Biochemist: The target is an arsenate reductase-like glutaredoxin family protein from Negativicoccus succinicivorans.

Target sequence: MIQIIGTKKNRATQHALRFFKERRITFQWRDLTEKGLSRGELENIRSRLKTLPLDRESKAFRAAVRPGESFDPLTLALQEPLVLELPIVRTKTQVASGMAPERWQEMAREEAK

Starting minibinder sequence: QAALEAFLAGLSEEQKEEYQRNMNIVLEAMNRMNDEDEGEELSEEDKEVKAEYLRSWSILMKLAGYSEEEEQQ

Predicted starting complex, target first:
Amino acid sequence: MIQIIGTKKNRATQHALRFFKERRITFQWRDLTEKGLSRGELENIRSRLKTLPLDRESKAFRAAVRPGESFDPLTLALQEPLVLELPIVRTKTQVASGMAPERWQEMAREEAK
Amino acid sequence: QAALEAFLAGLSEEQKEEYQRNMNIVLEAMNRMNDEDEGEELSEEDKEVKAEYLRSWSILMKLAGYSEEEEQQ
Repeated sequence: MIQIIGTKKNRATQHALRFFKERRITFQWRDLTEKGLSRGELENIRSRLKTLPLDRESKAFRAAVRPGESFDPLTLALQEPLVLELPIVRTKTQVASGMAPERWQEMAREEAK
Repeated sequence: QAALEAFLAGLSEEQKEEYQRNMNIVLEAMNRMNDEDEGEELSEEDKEVKAEYLRSWSILMKLAGYSEEEEQQ
């Protein structure tokens, strides 16, 4: 099962949704404007990617962080998941963040098996 | 607070000037433009203000060292 996490207004998320729809690949959609991410979900993302992928140029990040201030990425994303580099695309074994069509293609092949 | 002061103290004089200049640009833009609803309806003047704001923000992110991709070879 492929899960796509993002927002409808995010351009990279729109590309991911189109990518899997055009290939007739079933996925679960998670709209972050409706439901955020749990600590467990964020820890899974961080574990797979070796870091929690933040978009430091996003509106959410700019609103939440003053340059030079310390912050805990996990706590920040729990409170404001829109700080993440979107979309997050997940399978049982893989996670991709941001605009990652080569990763999406690999994930699509894995799920077809 | 203490982390911010330590960060600023670690900057060179040129970097402090760059930080102050770009923080002023960001704060002025935020005060003027309190809306980024992914707005395609910004005036041409407001589009230019937003572009300058985002350039200044990028400079500030590099100064703060938040980018994980600033590694050098």

Structural biologist: All the structures and binding outcomes we discuss are computed predictions, not measurements.

Biochemist: Does Trp57Leu make the binder less effective at binding the target?

Structural biologist: Yes, it is predicted to be less effective, so the starting design remains the reference, the best so far and the basis for each mutant. Trp57, in the binder's third helix, hydrogen-bonds to the target's Arg56 backbone and lies against its Glu57, Phe61, Arg62 and Pro67. With leucine, no reliable complex emerges, probably because it lacks both the broad ring and the NH donor.

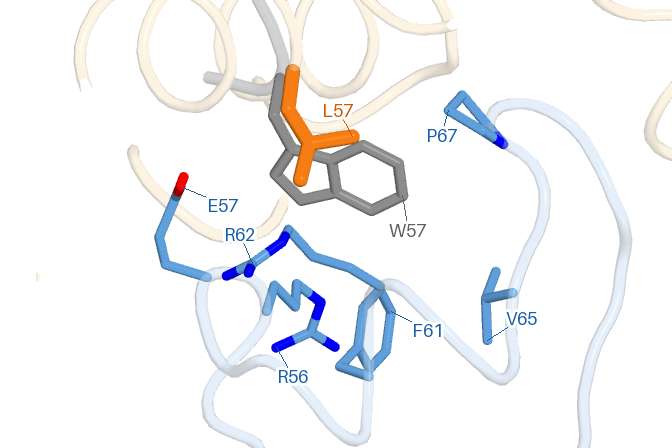
Trp57Leu overlaid on the reference pose near target Arg56, Phe61, Arg62 and Pro67, with the old side chain gray, the new one orange and target residues blue. Here and below, any dashes link polar atoms that lie close in one sampled model; the description keeps to bonds found in a majority of the models.

Biochemist: Tell me whether Tyr19Trp leaves it binding better or worse than the reference.

Structural biologist: Worse, by prediction. Tyr19, in the binder's second helix, rests against target Pro67 and hydrogen-bonds to its backbone. The mutant cannot be placed with confidence. Tryptophan is still aromatic, but it is bulkier and may be unable to put a donor where the hydroxyl sits.

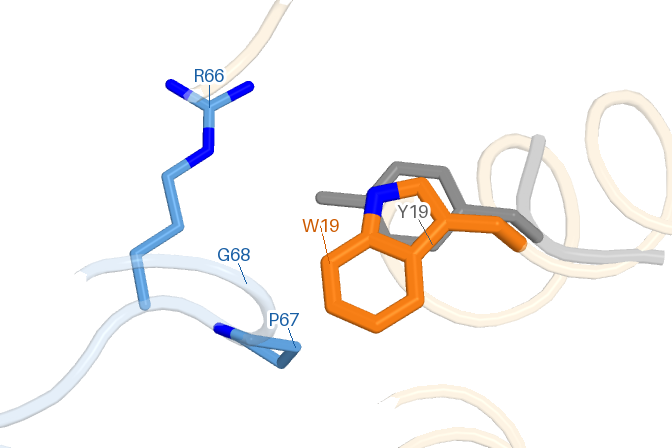
Tyr19Trp overlaid on the reference pose, with target Arg66, Pro67 and Gly68.

Biochemist: Would Met61Asp tighten or loosen the grip on the target?

Structural biologist: Loosen it, the model says. Met61, in the binder's third helix, nestles against target Phe61 and Pro67, and with aspartate the docking becomes uncertain. Burying a carboxylate against those nonpolar rings is likely to be costly.

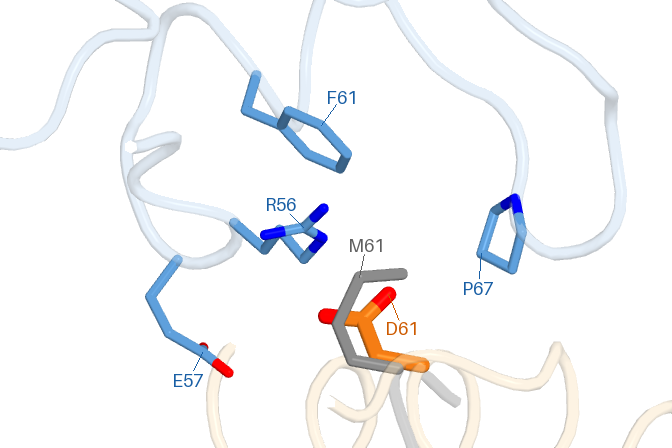
Met61Asp overlaid on the reference pose, with target Phe61 and Pro67.

Biochemist: Does Tyr19Ile make this a better binder?

Structural biologist: No, a worse one in the prediction, with no dependable binding arrangement. Isoleucine is hydrophobic, but it offers target Pro67 neither a flat ring nor a hydroxyl for its backbone. That suggests greasiness alone is insufficient here.

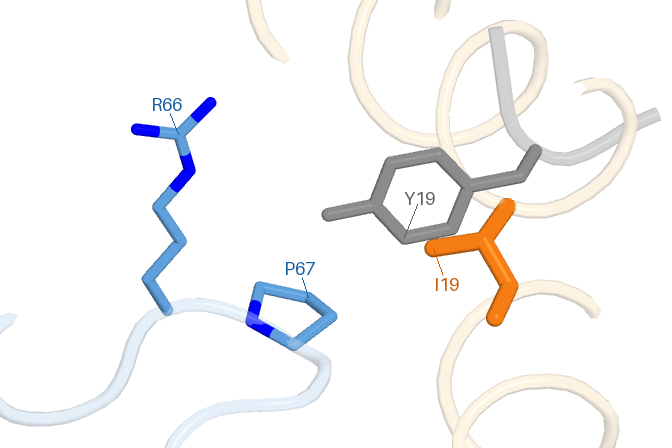
Tyr19Ile overlaid on the reference pose, with target Arg66 and Pro67.

Biochemist: Does Gln1Ser render the binder less effective?

Structural biologist: No, it is predicted to be more effective, and this mutant becomes the reference. Glutamine at the binder's N-terminus has no steady partner, whereas serine just grazes target Glu69, and binder Leu4 gains contact with that glutamate too. A shorter side chain may let this end settle closer.

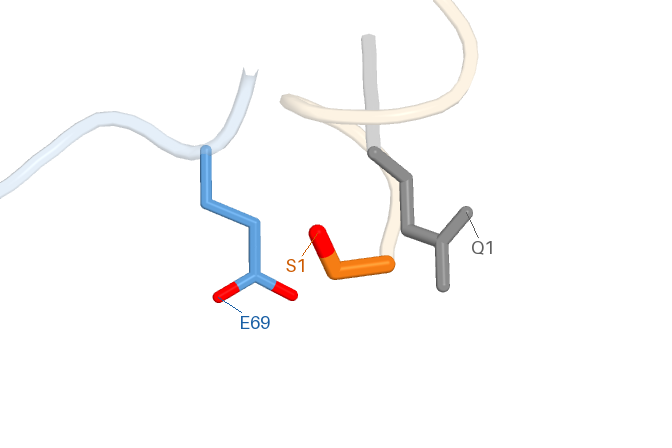
Gln1Ser beside target Glu69.

Biochemist: With that serine in place, does Trp57Leu leave binding better or worse?

Structural biologist: Far worse, as modelled. Binder Trp57 still bonds to the target's Arg56 backbone and spans its Glu57, Phe61, Arg62 and Pro67, and leucine yields no convincing complex. The new N-terminus apparently cannot compensate for losing the ring.

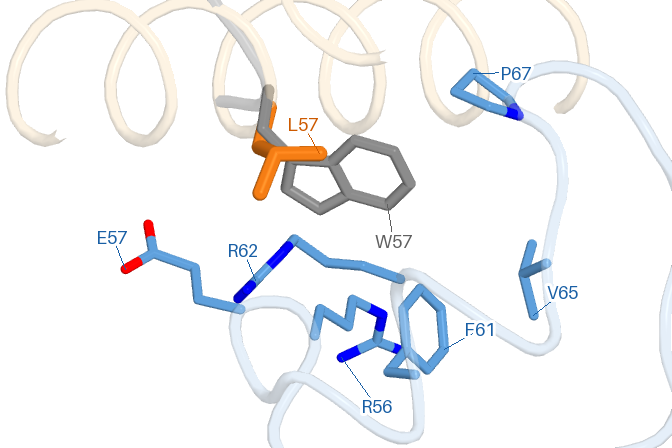
Trp57Leu overlaid on the reference pose, with target Arg56, Glu57, Phe61, Arg62 and Pro67.

Biochemist: Would Gly39Asp tighten or loosen the grip?

Structural biologist: Tighten it, by prediction, so the edit is carried forward. Neither residue, in the loop between the binder's second and third helices, touches the target steadily. Elsewhere, binder Asp35 gains a salt bridge to target Arg62, and binder Tyr66 regains contact with target Arg56 and Phe61. Replacing glycine may restrict the loop usefully, but no direct contact explains the gain.

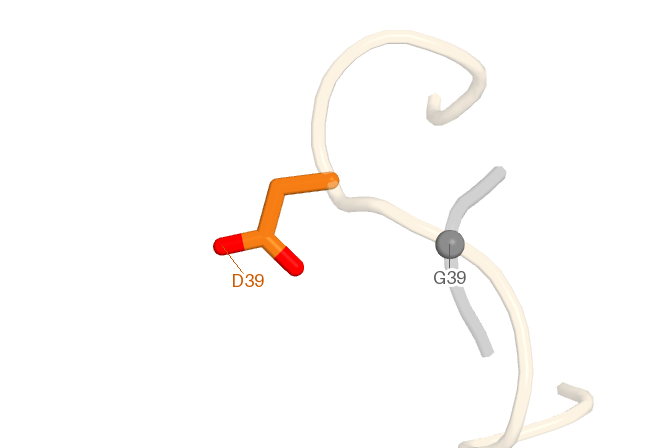
Gly39Asp with the old binder overlaid on the new pose and no target residue near enough to draw.

Biochemist: Does Phe7Asn/Met23Trp make it a better binder?

Structural biologist: No, the prediction is a far worse one, with no trustworthy placement. Phe7, in the binder's first helix, covers target Gly68, while Met23, in its second, meets target Pro67. Asparagine gives up nonpolar surface and tryptophan may crowd the proline, but the edits come together, so neither can be singled out.

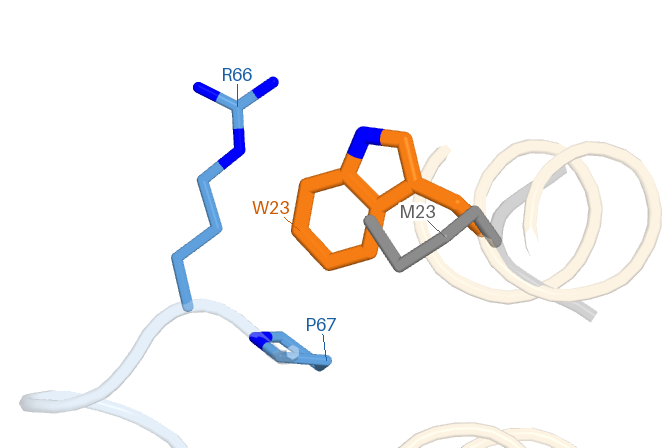
Met23Trp overlaid on the reference pose, with target Arg66 and Pro67.

Biochemist: Is the binder less effective with Ala64Asn?

Structural biologist: Yes, far less in the model. Ala64, in the binder's third helix, only brushes target Gly68, yet asparagine leaves the complex unresolved. I infer that there is little room for a larger, polar group, so even a light contact can mark a demanding position.

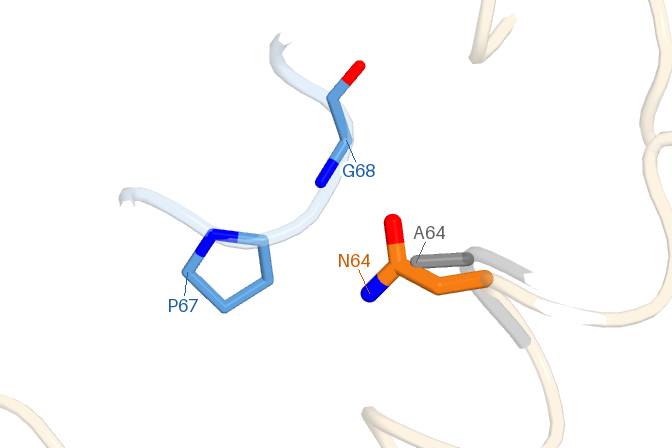
Ala64Asn overlaid on the reference pose, with target Pro67 and Gly68.

Biochemist: Tell me whether Ser67Asn binds better or worse than the reference.

Structural biologist: Neither; predicted binding looks about equal, and the reference keeps serine. Both residues, in the binder's C-terminal tail, make only glancing contact with target Arg56, which may explain the tolerance. Binder Leu4 picks up contact with target Glu69, without evident benefit.

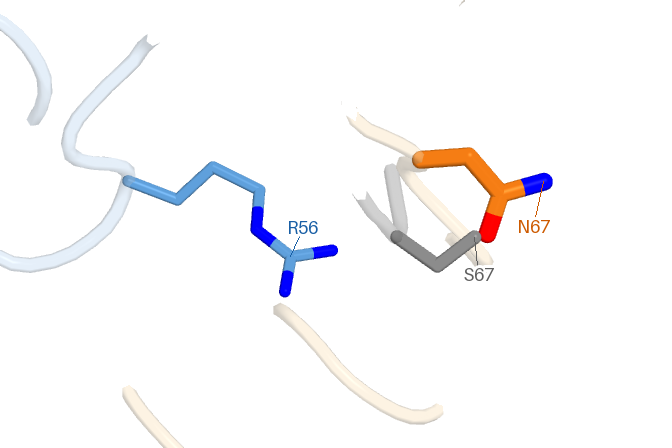
Ser67Asn beside target Arg56.

Biochemist: Would Tyr66Met tighten or loosen the hold?

Structural biologist: Loosen it greatly, according to the prediction. Tyr66, in the binder's tail, sits among target Arg56, Phe61, Val65, Gly68 and Phe71. Its backbone bonds to target Arg56, and it also hydrogen-bonds to the backbone of target Arg66, Gly68 and Glu69. Methionine gives no credible docking, plausibly because it supplies neither ring nor hydroxyl.

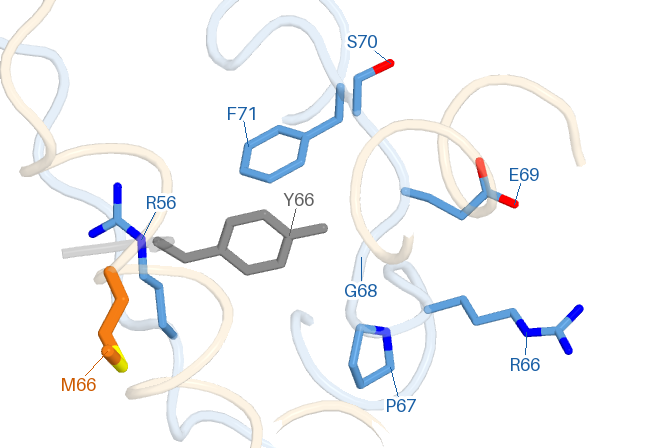
Tyr66Met overlaid on the reference pose, with target Arg56, Arg66, Gly68, Glu69 and Phe71.

Biochemist: Does Asp35Val make this a better binder?

Structural biologist: No, it is expected to be a worse one. Asp35, in the binder's central loop, forms a salt bridge with target Arg62 and bonds through its backbone to target Lys59. Valine holds neither, although binder Glu36 now leans on that lysine. Losing a negative charge beside this basic patch is a likely cause.

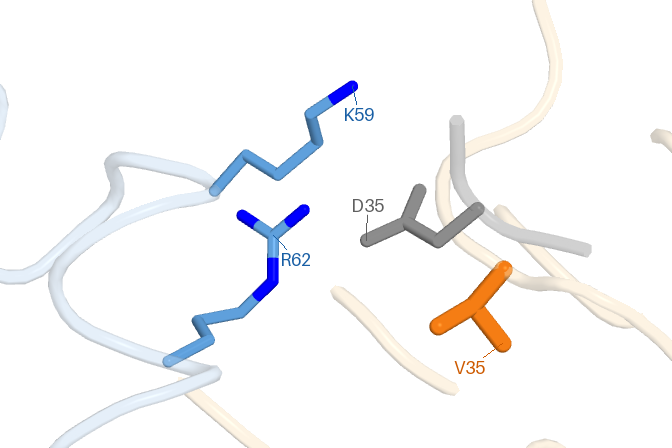
Asp35Val with target Lys59 and Arg62.

Biochemist: Does Ser1Met render the binder less effective?

Structural biologist: Yes, less effective as computed. In the current reference, binder Ser1 hydrogen-bonds to target Glu69, while methionine finds no lasting contact. Binder Asp35 also loses its bridge to target Arg62, though binder Glu38 gains contact with target Lys59. Since serine also outdoes glutamine, a short side chain with a hydroxyl seems to suit this spot.

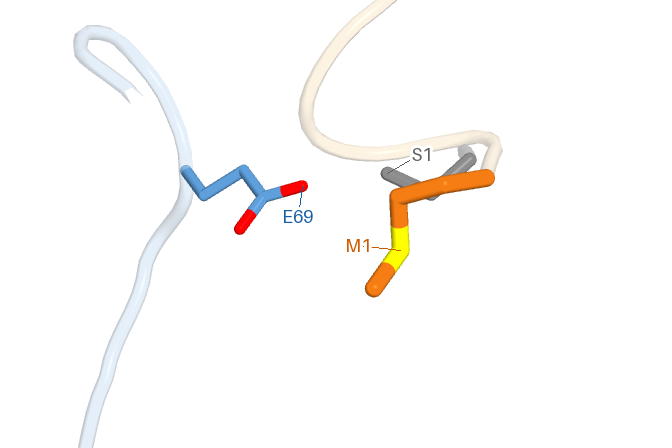
Ser1Met beside target Glu69.

Biochemist: Does Glu70Gly leave binding better or worse than the reference?

Structural biologist: Better, in the prediction, and this becomes the reference. Glu70, in the binder's tail, has no stable contact, but glycine makes a backbone-to-backbone hydrogen bond with target Phe71. Binder Gln72 bonds to the target's Gly68 backbone, and binder Leu4 and Tyr66 meet target Glu69. In exchange, binder Met61 and Tyr66 lose packing against target Arg56, and the tyrosine also leaves target Phe61. Glycine's flexibility may let the tail follow the target's loop, and removing a charge near target Glu69 could help.

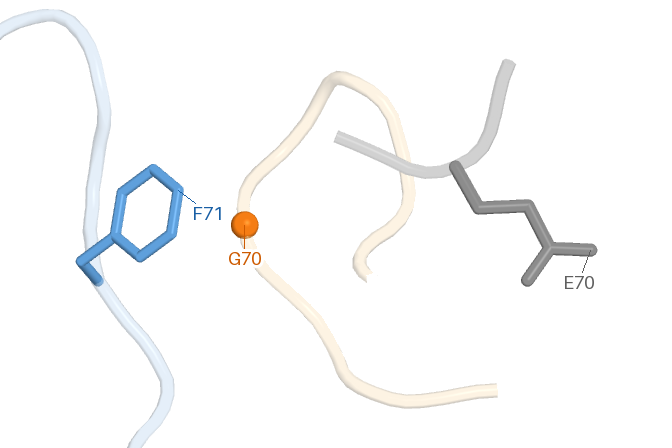
Glu70Gly beside target Phe71, with the old binder overlaid on the new pose.

Biochemist: Would Tyr66Gly tighten or loosen the grip?

Structural biologist: Loosen it sharply, as modelled, leaving no well-defined complex. Here binder Tyr66 bonds to the backbone of target Arg66, Gly68 and Glu69 and presses against target Gly68, Glu69 and Phe71. Glycine removes the side chain altogether. Together with the methionine mutant, this suggests that the tyrosine anchors the tail.

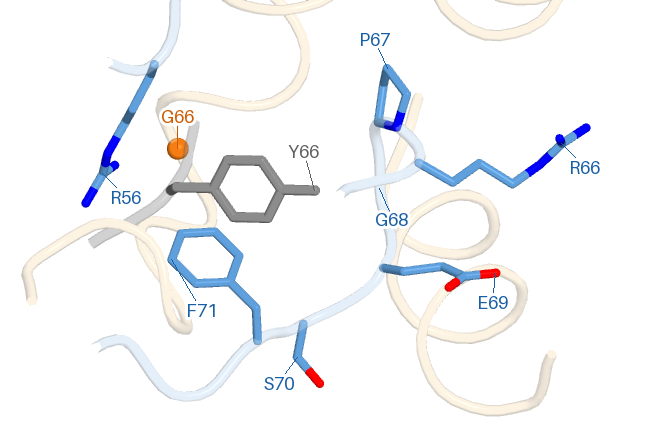
Tyr66Gly overlaid on the reference pose, with target Arg66, Gly68, Glu69 and Phe71.

Biochemist: Does Glu36Lys/Leu54Asp make it a better binder?

Structural biologist: Yes, it is predicted to, and both edits join the reference. In the binder's third helix, Leu54 rests against target Arg62, whereas aspartate forms a salt bridge with it. In the binder's central loop, Glu36 skims target Lys59, whereas the new lysine bonds to it through its own backbone.

The neighbours rearrange too. Binder Met30 meets target Arg62, binder Asn34 bonds to target Lys59, and binder Asp37 reaches target Lys9. Meanwhile, binder Asp35 loses its links to target Lys59 and Arg62, and binder Tyr53 loses its hydrogen bond to that arginine. The new charge pair is a plausible contributor, but neither edit appears alone, so the credit cannot be divided.

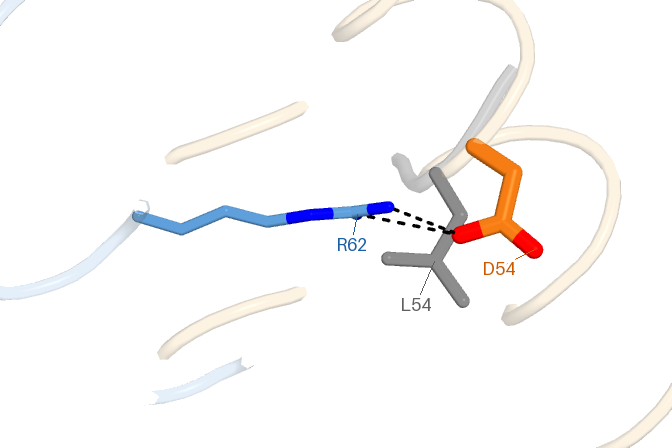
Leu54Asp beside target Arg62.

Biochemist: Does Tyr19Ile render this reference less effective?

Structural biologist: Yes, far less effective by prediction. Binder Tyr19 still lies against target Pro67 and bonds to its backbone, and with isoleucine the binding mode is again uncertain. Given the tryptophan result as well, the site appears to favor tyrosine's particular combination of shape and hydroxyl.

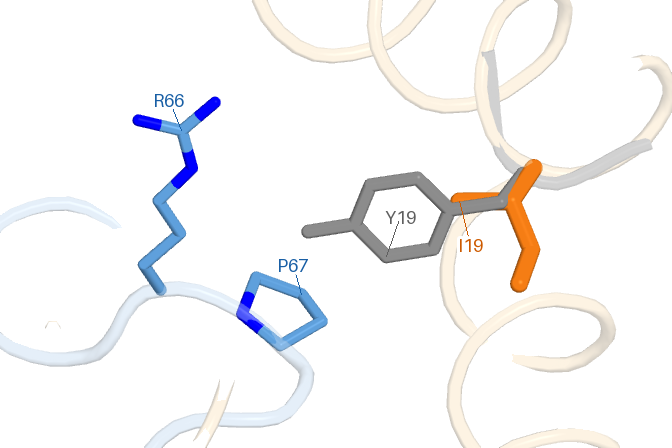
Tyr19Ile overlaid on the reference pose, with target Arg66 and Pro67.

Biochemist: Tell me whether Met61Trp leaves binding better or worse.

Structural biologist: Far worse, in the model. Binder Met61 now contacts target Arg56 and Phe61. Tryptophan reaches target Phe61, Val65, Arg66 and Pro67, but the binder shifts. Its Met23 leaves target Pro67, its Tyr66 loses the bond to target Arg66, and its Asp39 trades contact with target Lys9 for a bond to the target's Arg11 backbone. Like charges also approach, with binder Lys50 near target Arg62 and binder Asp54 near target Glu57. The large ring seems to gain its contacts at the expense of the surrounding fit.

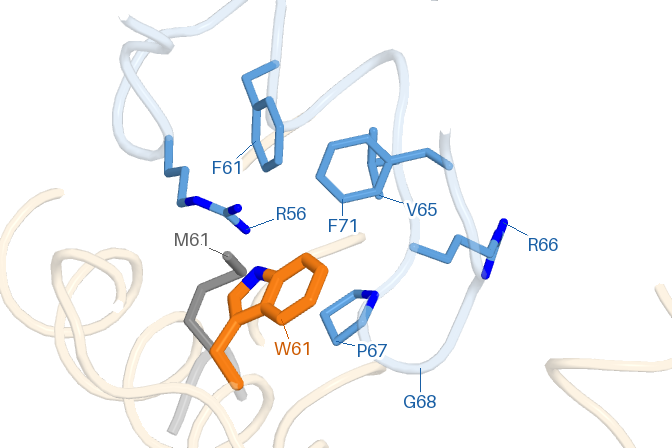
Met61Trp with target Arg56, Phe61, Val65, Arg66 and Pro67.

Biochemist: Would Trp57Leu tighten or loosen this reference's grip?

Structural biologist: The predicted grip is far looser. Binder Trp57 retains its bond to the target's Arg56 backbone and its contacts with target Phe61, Arg62 and Pro67, while the leucine mutant again has no reliable placement. The gains elsewhere appear to depend on this anchor.

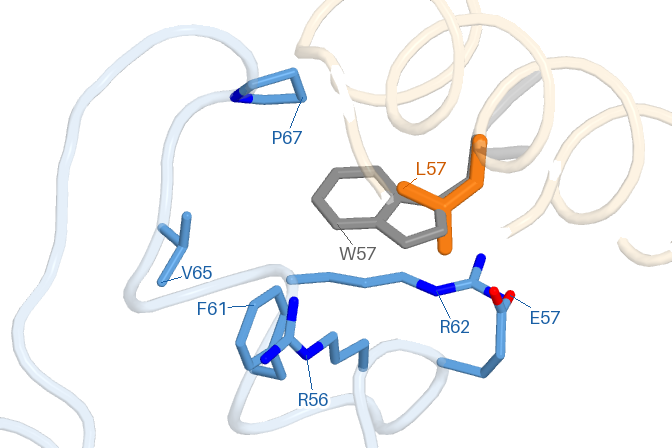
Trp57Leu overlaid on the reference pose, with target Arg56, Phe61, Arg62 and Pro67.

Biochemist: Which design ranks best overall?

Structural biologist: The one carrying Gln1Ser/Glu36Lys/Gly39Asp/Leu54Asp/Glu70Gly. It is predicted to bind far better than the starting design, and its interface is modelled with confidence.

Final sequence: SAALEAFLAGLSEEQKEEYQRNMNIVLEAMNRMNDKDEDEELSEEDKEVKAEYDRSWSILMKLAGYSEEGEQQ

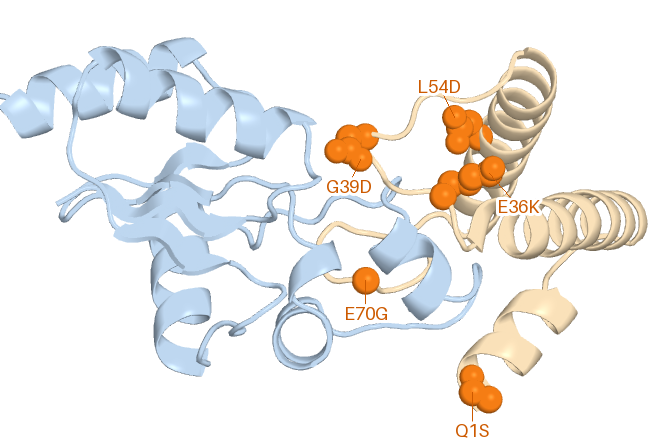
The whole final complex, with the target pale blue, the binder pale orange and side chains that differ from the start as orange spheres.

Biochemist: So what does this target want from a binder?

Structural biologist: The predictions favor a close fit around the target's Phe61 and its loop from Val65 to Phe71, carried by aromatic side chains that also hydrogen-bond to target backbone. On the binder, these are Tyr19, Trp57 and Tyr66. Beside them, the binder does best with a flexible, nonpolar Met61 and a small Ala64. Its Phe7 and Met23 cover target Gly68 and Pro67, though the evidence supports them only as a pair.

Around that core, the models favor an acidic partner for target Arg62, supplied by binder Asp35 in earlier references and Asp54 in the final one. They also prefer serine at binder position 1 near target Glu69, aspartate at binder position 39, and glycine at binder position 70, where the tail pairs with the target's Phe71 backbone.

The predictions argue against trading the aromatic anchors for aliphatic residues or glycine, putting tryptophan at binder position 19 or 61, placing aspartate at 61 or asparagine at 64, and removing an acid while it is paired with target Arg62. The favored changes lie around the edge of the interface and leave the core side chains as they are.